User: The target is the SecDF P1 head subdomain domain-containing protein from Leucobacter, and the binder is a nanobody. Each chain is numbered sequentially.

Target: MIALGASGCAPSGSGDDSGKPLTAEVVFAAVESIGPGACADDAADMFDAPGSTSTTPQCVRIDPEMRFSTSGGRAALVAASEDADPTPKLIELRLESEDAAQLGDLTGKLVGRAAPQNQMAIIVDGEVRSMPAVMSELSDEVVNISGDRLQELYDRLTG

Starting nanobody: QVQLVESGGSLVQPGGSLRLSCAASGRIDDNYIMGWFRQAPGKEREFVAAISLKNDTTNYADSAKGRFTLSRDNTKNTVYLQMNSLKPDDTAVYYCAAWHKNNIDIWDAGGAYWGQGTQVTVSS

The predicted pose of the binder on its target:
Amino acid sequence: MIALGASGCAPSGSGDDSGKPLTAEVVFAAVESIGPGACADDAADMFDAPGSTSTTPQCVRIDPEMRFSTSGGRAALVAASEDADPTPKLIELRLESEDAAQLGDLTGKLVGRAAPQNQMAIIVDGEVRSMPAVMSELSDEVVNISGDRLQELYDRLTG
Amino acid sequence: QVQLVESGGSLVQPGGSLRLSCAASGRIDDNYIMGWFRQAPGKEREFVAAISLKNDTTNYADSAKGRFTLSRDNTKNTVYLQMNSLKPDDTAVYYCAAWHKNNIDIWDAGGAYWGQGTQVTVSS
């Protein structure tokens, strides 16, 4: 899979309180395994990952002991770079301090593992919206989420 | 903008060693992670190692642990990948990347800066 060359990913934003309060729970969970197609049963640790423009539908099994849910926070839809035209977007998710610490702990355990166990599922409304491979521990209160259909996700998160 | 320039790729024999360099220029500070990825023919690009520019914390893919060492020269924003005990399976184009520490997914547009790649070939 060939990714486009990266534009600059300069942080932008006016401050720590930018964006809207979350109105949906975000679940972060370690991926244990991924199978093709929709989940066949209703197991509590299995979640649908609907297809996107570049992926097909999948069923994701998470590690139930390596997960947490947000207890608050804020989201903003921001430009990934002020120089691009059109400017790619990302969701800037600001977590409460306890949630940020849990995310740091989770991502620290995932980095370096072989796929798919290096992936972290981001689950909203019981569906996997993203499951990026973790390349470093996330040690800040701000987390940038990228991907397809970001406006739709942002509207649900803050709706 | 950040520009990354890799160097040091070469042909080496199995069991040999090689040191790759990646020099970063432009607007990069200690909020960034720099790392190495590799792509063998017919395979997807895979993580090798990363280092935080703030505190030099390193992370390695399981395939690299014990054989590869990532370090940096903090006066020049340059990272080095020392590769020892090279095997034919290490043959790949090696890419340097830099990304903001808050970015989870570096593969999407705007997720990371990438270098041009440098070829490493391990063959007798």

Structures and outcomes here are all computed from models of the interface; none has been measured in an experiment.

Take the starting nanobody as the current lead. Its N59, in CDR2, lies against the target's V111. In CDR3, I104 sits among the target's M120, P132, L138 and V143 and pairs backbone to backbone with N144, while D105 rests on P132. Would a mutant with N59→T, I104→Y and D105→E be predicted to give the target a stronger partner?

Advisor: No, a much weaker one is predicted, so the starting nanobody remains the current lead. The model doesn't settle on a reliable placement for this mutant, so no new contacts can be read from it. One possible reason is that tyrosine, larger than isoleucine and carrying a polar hydroxyl, suits that mostly nonpolar pocket poorly. The three mutations came together, so none can be blamed alone.

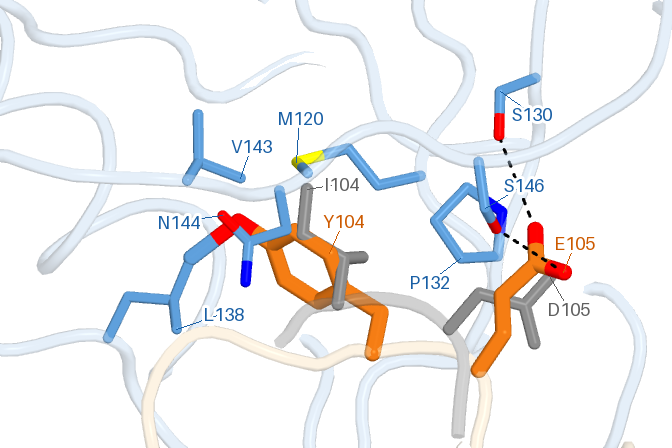
Close-up of I104→Y and D105→E, with the old side chains in gray, the new ones in orange and target residues including M120, P132, L138, V143 and N144 in blue. These views use one predicted model apiece and draw its polar contacts as dashes; the discussion ignores those that don't recur across predictions.

User: Next is a single mutation in CDR2, S52→N. S52 has no lasting contact with the target. With respect to the target, is the mutant predicted to bind more tightly than the current lead?

Advisor: Yes, tighter binding is predicted, by a clear margin, and the S52→N mutant becomes the current lead. N52 comes only lightly into contact with the target's S139. Asparagine is larger than serine and still polar, which may help it reach that polar neighbor, but so light a contact explains the gain only in part.

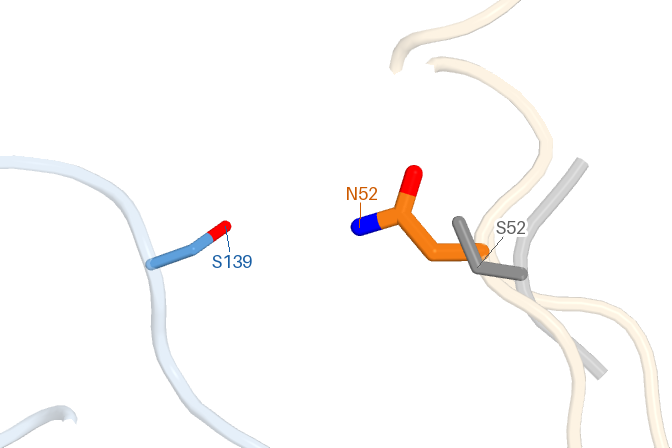
Close-up of S52→N beside the target's S139.

User: Now three together: K54→G in CDR2, with I104→L and D105→Q in CDR3. K54 has no lasting contact with the target, I104 fills the pocket of M120, P132, L138 and V143, and D105 lies against P132. Is predicted binding diminished in this mutant?

Advisor: No, it is enhanced, again clearly, and this mutant becomes the current lead. L104 keeps all four pocket contacts, and its backbone pairs with that of the target's N144. Q105 still rests on P132, G54 touches nothing steadily, and the binder's D108 no longer lies against S146. Leucine is as nonpolar as isoleucine and about the same size, which fits its staying in the pocket. The contacts hardly change, though, so they don't explain the gain, and it can't be assigned to any one of the three.

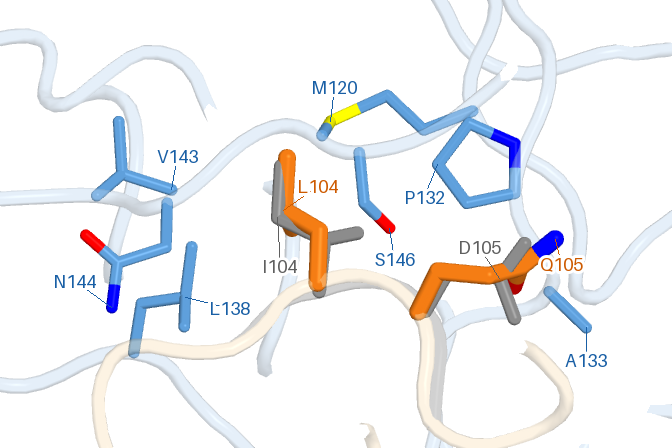
Close-up of I104→L and D105→Q, with target residues including M120, P132, L138, V143 and N144.

User: The next mutant combines T57→V in CDR2 with N103→V and W107→E in CDR3. T57 grazes the target's E137, N103 hydrogen-bonds to N144, and W107 lies against M135. Is it predicted to raise, lower or preserve binding to the target?

Advisor: It lowers it, by a large predicted margin, and the current lead stays. V57 has no steady contact, V103 only brushes L138 and N144, and E107 has just a light touch on M135. The binder's N102 and D108 also lose their hydrogen bonds to D140 and S146, while the backbone of Q105 gains one to S146. Valine's side chain can't hydrogen-bond as asparagine's did, which may be part of the loss, but the three mutations aren't separated.

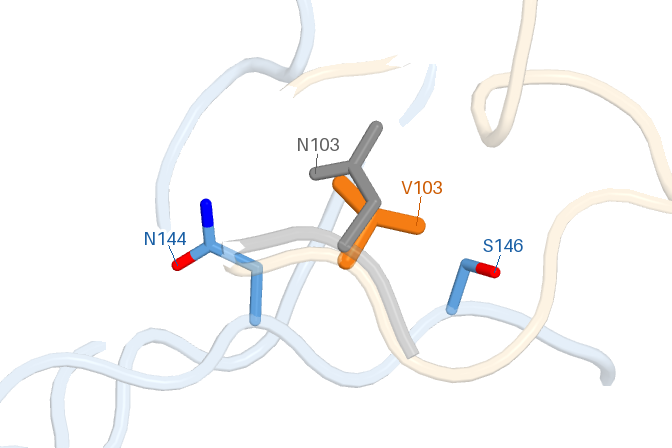
Close-up of N103→V, with the target's N144 and S146.

User: Consider N102→V alone, in CDR3. N102 hydrogen-bonds to the target's D140, lies against D140 and V142, and pairs backbone to backbone with N144. Would this mutant be predicted to make a stronger partner for the target than the current lead?

Advisor: No, a weaker one, so the current lead stays. V102 keeps the backbone pairing and its place against D140 and V142, but the side-chain hydrogen bond to D140 is gone. The binder's K101 gains a salt bridge with D140, and D108 settles against S146, yet the prediction still falls. The likely reason is that valine has no polar group to offer D140.

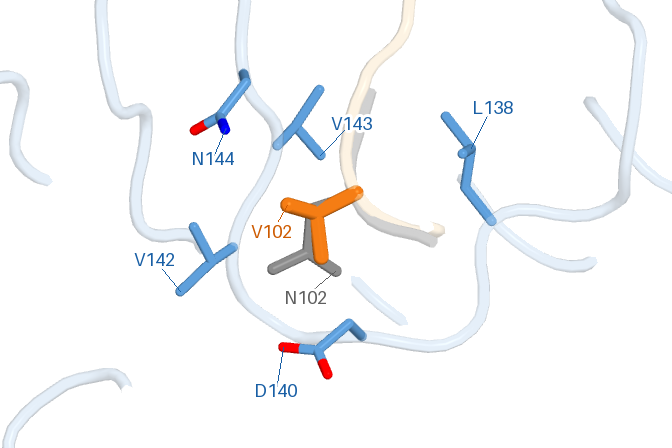
Close-up of N102→V, with target residues including D140, V142 and N144.

User: What about I106→R, also in CDR3? I106 lies against the target's M135. Does the model expect this mutant to bind more tightly than the current lead?

Advisor: No, predicted binding is far weaker, and the current lead stays. The nanobody shifts on the target, R106 makes only slight contact with P132, S146 and D148, and the binder's D108 loses its hydrogen bond to S146. A long, charged side chain is probably a poor replacement for a nonpolar one beside methionine.

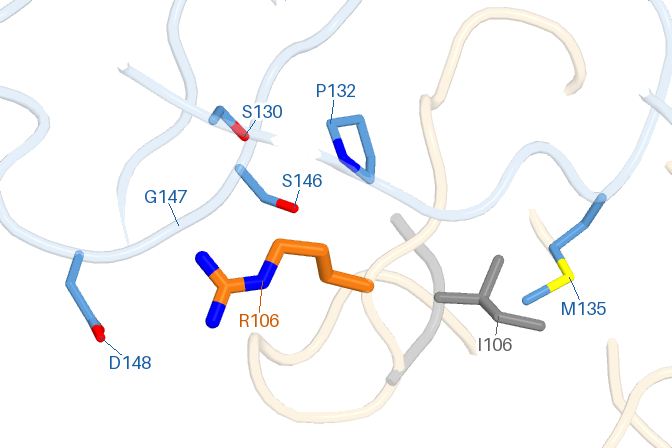
Close-up of I106→R, with target residues including P132, M135, S146 and D148.

User: D108, near the end of CDR3, hydrogen-bonds to the target's S146. Is predicted binding diminished in the D108→S mutant?

Advisor: Yes, it is diminished, and the current lead is kept. S108 still hydrogen-bonds to S146, and the side chain of the binder's N102 even gains a bond to the backbone of V142. The listed contacts therefore don't explain the drop. Serine is smaller and lacks aspartate's negative charge, and either difference could matter.

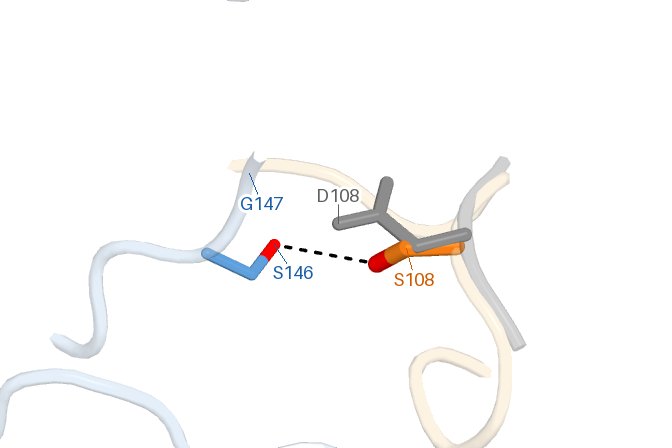
Close-up of D108→S, with the target's S146 and G147.

User: Another triple: I33→P in CDR1, N59→V in CDR2 and N103→D in CDR3. I33 lies against the target's S136. N59 sits on V111, and its side chain hydrogen-bonds to the backbone of E137. N103 hydrogen-bonds to N144. Would this raise, lower or preserve predicted binding?

Advisor: It lowers it greatly, so the current lead stays. The nanobody moves: P33 now meets M135, V59 meets A133 and M135, and D103 only skims N144. The binder's N52 gains contact with M135, including a hydrogen bond to its backbone, and Q105 reaches S146. In exchange, F37 leaves M135, and F47 leaves V111 and G112. Valine can't replace the hydrogen bond N59 made, a plausible part of the loss, though the three mutations can't be told apart.

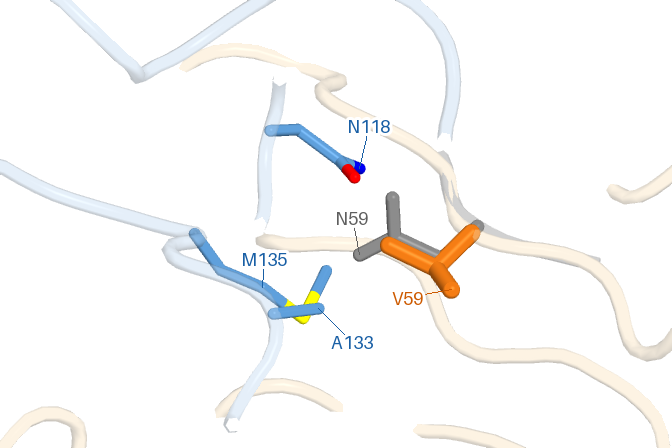
Close-up of N59→V, with the old binder laid onto the new pose and the target's N118, A133 and M135.

User: Position 33 can also be taken alone, as I33→K. In the current lead, I33 rests against the target's S136. Is the lysine mutant predicted to be a stronger partner for the target?

Advisor: No, a much weaker one, and the current lead stays. This happens even though K33 stays against S136 and adds hydrogen bonds to S136 and to the backbone of E137. Extra contacts don't guarantee a better prediction. Putting a charge where a nonpolar side chain sat may cost more than those bonds return, but the contacts alone don't show it.

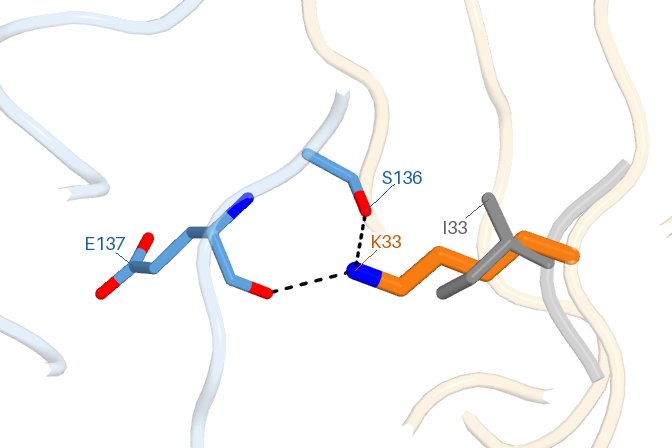
Close-up of I33→K, with the target's S136 and E137.

User: Now G111→A, late in CDR3. The binder's G111 has no steady contact with the target. Does this mutant bind more tightly than the current lead in the predictions?

Advisor: No, predicted binding is essentially unchanged, and the current lead is kept. A111 merely brushes the target's A80, but the nanobody shifts. The binder's I33 and A50 now lie against M135, and N52 hydrogen-bonds to that residue's backbone. Meanwhile I33 leaves S136, F37 leaves M135 and F47 leaves V111. The gains and losses may roughly cancel, as might be expected from adding one small methyl group.

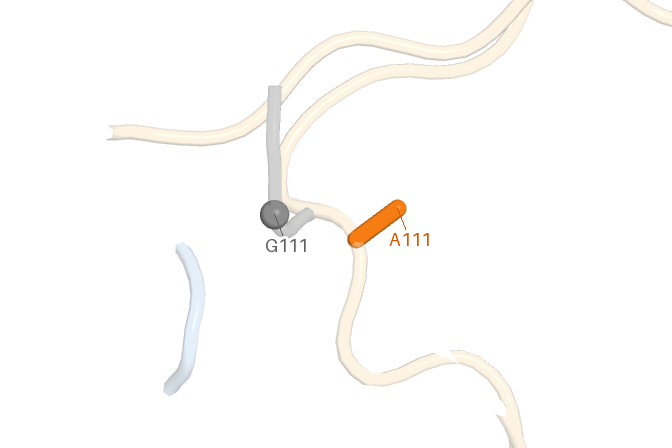
Close-up of G111→A, where no target residue is close enough to be drawn.

User: Q105 in the current lead lies against the target's P132. Is predicted binding diminished by Q105→G?

Advisor: Yes, it is diminished, so the current lead stays. G105 has only faint contact with P132 and S146. The binder's D108 gains contact with S146, while F47 loses V111. Glycine has no side chain to cover the proline, which probably accounts for some of the drop.

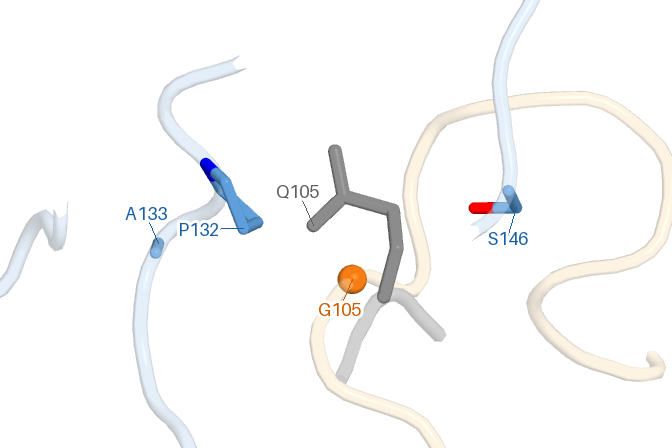
Close-up of Q105→G, with the target's P132, A133 and S146.

User: The next mutant carries N59→R in CDR2 with W107→L and A109→V in CDR3. N59 sits on the target's V111 and hydrogen-bonds to the backbone of E137, W107 lies against M135, and A109 lightly meets P88. Does this raise, lower or preserve predicted binding?

Advisor: It lowers it by a wide margin, and the current lead stays. R59 forms a salt bridge with E137, hydrogen-bonds to the backbone of the target's G108, and lies against G108 and V111. L107 still meets M135, but V109 has no steady contact. Elsewhere on the binder, W99 gains S136 and Q105 gains I145, while I33 loses S136, L104 loses L138 and D108 loses its hydrogen bond to S146. Leucine is smaller than tryptophan and not aromatic, so it may cover M135 less well, but the mutations aren't isolated.

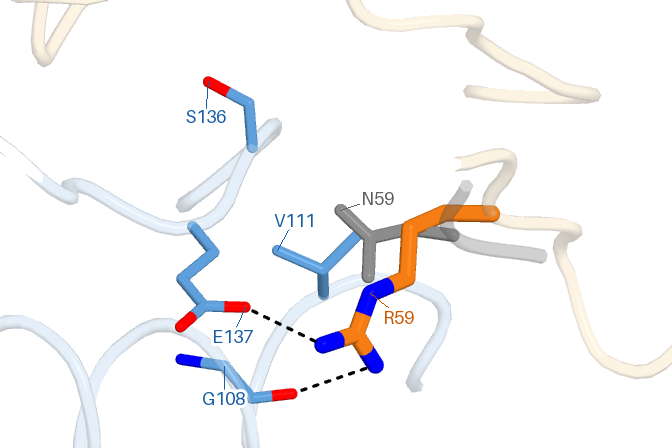
Close-up of N59→R, with the target's G108, V111, S136 and E137.

User: Take N55→L in CDR2 with N102→I and N103→S in CDR3. N55 grazes the target's S139. N102 hydrogen-bonds to D140, lies against D140 and V142, and pairs with N144 through the backbone, while N103 hydrogen-bonds to N144. Would this mutant be a stronger predicted partner than the current lead?

Advisor: No, a far weaker one, and the current lead stays. The model gives no dependable placement, so the new contacts can't be described. Isoleucine at 102 can't hydrogen-bond to D140 through its side chain, and N102→V alone also lowered the prediction, so this may contribute. The shares of the other two mutations remain unknown.

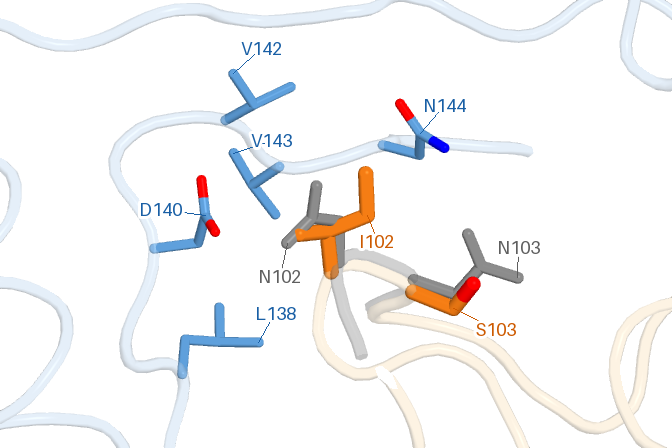
Close-up of N102→I and N103→S, with target residues including D140, V142 and N144.

User: A50, in CDR2, just meets the target's M135. Is the A50→R mutant predicted to bind more tightly than the current lead?

Advisor: No, binding is predicted to be far weaker, and the current lead is kept. R50 hydrogen-bonds to the backbone of M135, and the binder's N102 gains a bond to the backbone of V142. But the nanobody shifts, with I33 leaving S136 and F47 leaving V111 and G112. Arginine is much larger than alanine and charged, so it probably doesn't fit in the same space.

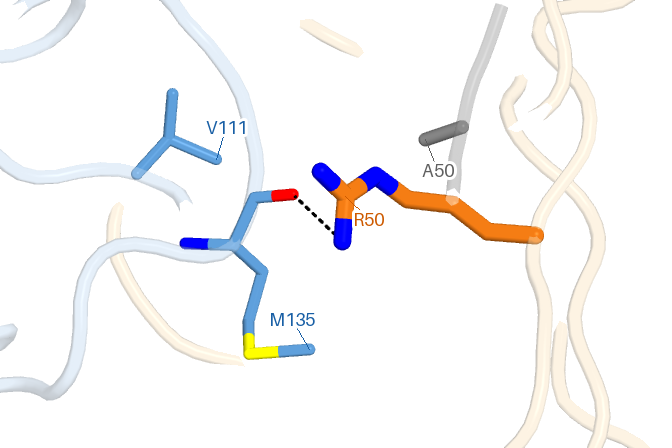
Close-up of A50→R, with the target's V111 and M135.

User: One more triple: N52→H in CDR2 with K101→R and D108→N in CDR3. N52 lightly contacts the target's S139, K101 lies against D140, and D108 hydrogen-bonds to S146. Is predicted binding diminished?

Advisor: Yes, severely, and the current lead stays. H52 has no steady contact, but R101 forms a salt bridge with D140 and N108 keeps the hydrogen bond to S146. These contacts don't explain so large a drop. Losing the negative charge at 108 may contribute, since D108→S also lowered the prediction, but the three changes can't be separated.

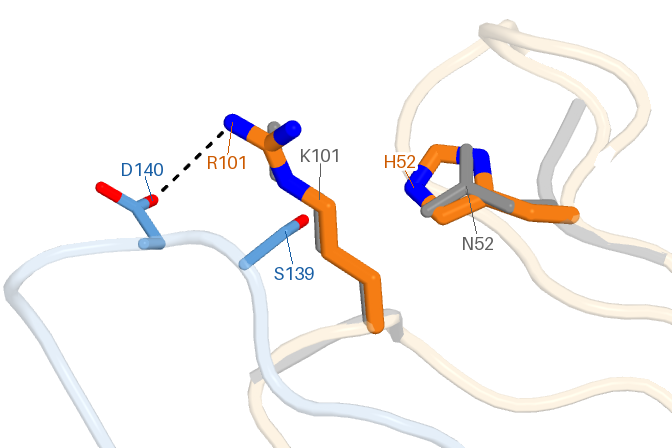
Close-up of N52→H and K101→R, with the target's S139 and D140.

User: Which design is best overall, and how does it differ from the start?

Advisor: The best is the mutant carrying S52→N, K54→G, I104→L and D105→Q, predicted to bind far better than the starting nanobody.

Final nanobody: QVQLVESGGSLVQPGGSLRLSCAASGRIDDNYIMGWFRQAPGKEREFVAAINLGNDTTNYADSAKGRFTLSRDNTKNTVYLQMNSLKPDDTAVYYCAAWHKNNLQIWDAGGAYWGQGTQVTVSS

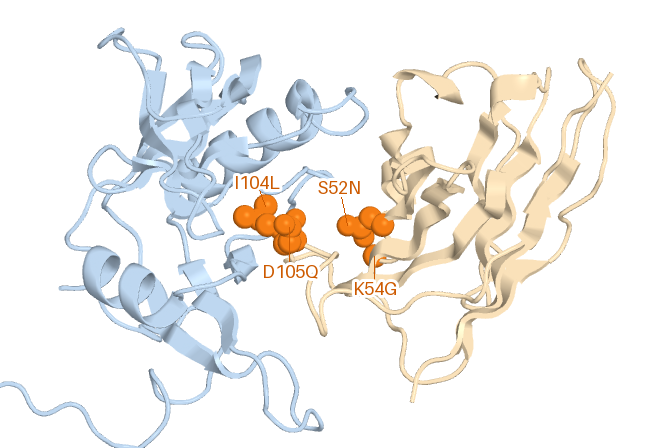
The whole final complex, with the target in pale blue, the binder in pale orange and the side chains that differ from the start as orange spheres.

User: What does this target want from a binder, then?

Advisor: The predictions favor a CDR3 that joins nonpolar contacts to a few well-placed polar ones. At 104, a nonpolar side chain of leucine's size suits the pocket of M120, P132, L138 and V143; tyrosine appeared only in a failed triple. At 106, isoleucine suits M135 and arginine does not. W107 also covers M135, and both mutants that replaced it fell far, though always with other changes.

For the polar contacts, N102 is worth keeping for D140, and aspartate is favored at 108, near S146. N103 bonds to N144, and every mutant that changed it did much worse, but never on its own. At 105, glutamine over P132 is preferred to glycine.

In CDR2, asparagine at 52 is favored over serine, and a small residue at 50 over arginine. N59 looks worth keeping, though it was only changed in combinations. In CDR1, I33 is preferred to lysine. F37, F47 and W99 also meet the target, chiefly at M135, but were never varied, so their importance is untested.

The main things to avoid are charged side chains at 33, 50 and 106, and judging a mutation by its new bonds alone: several mutants gained hydrogen bonds or salt bridges and were still predicted to bind worse.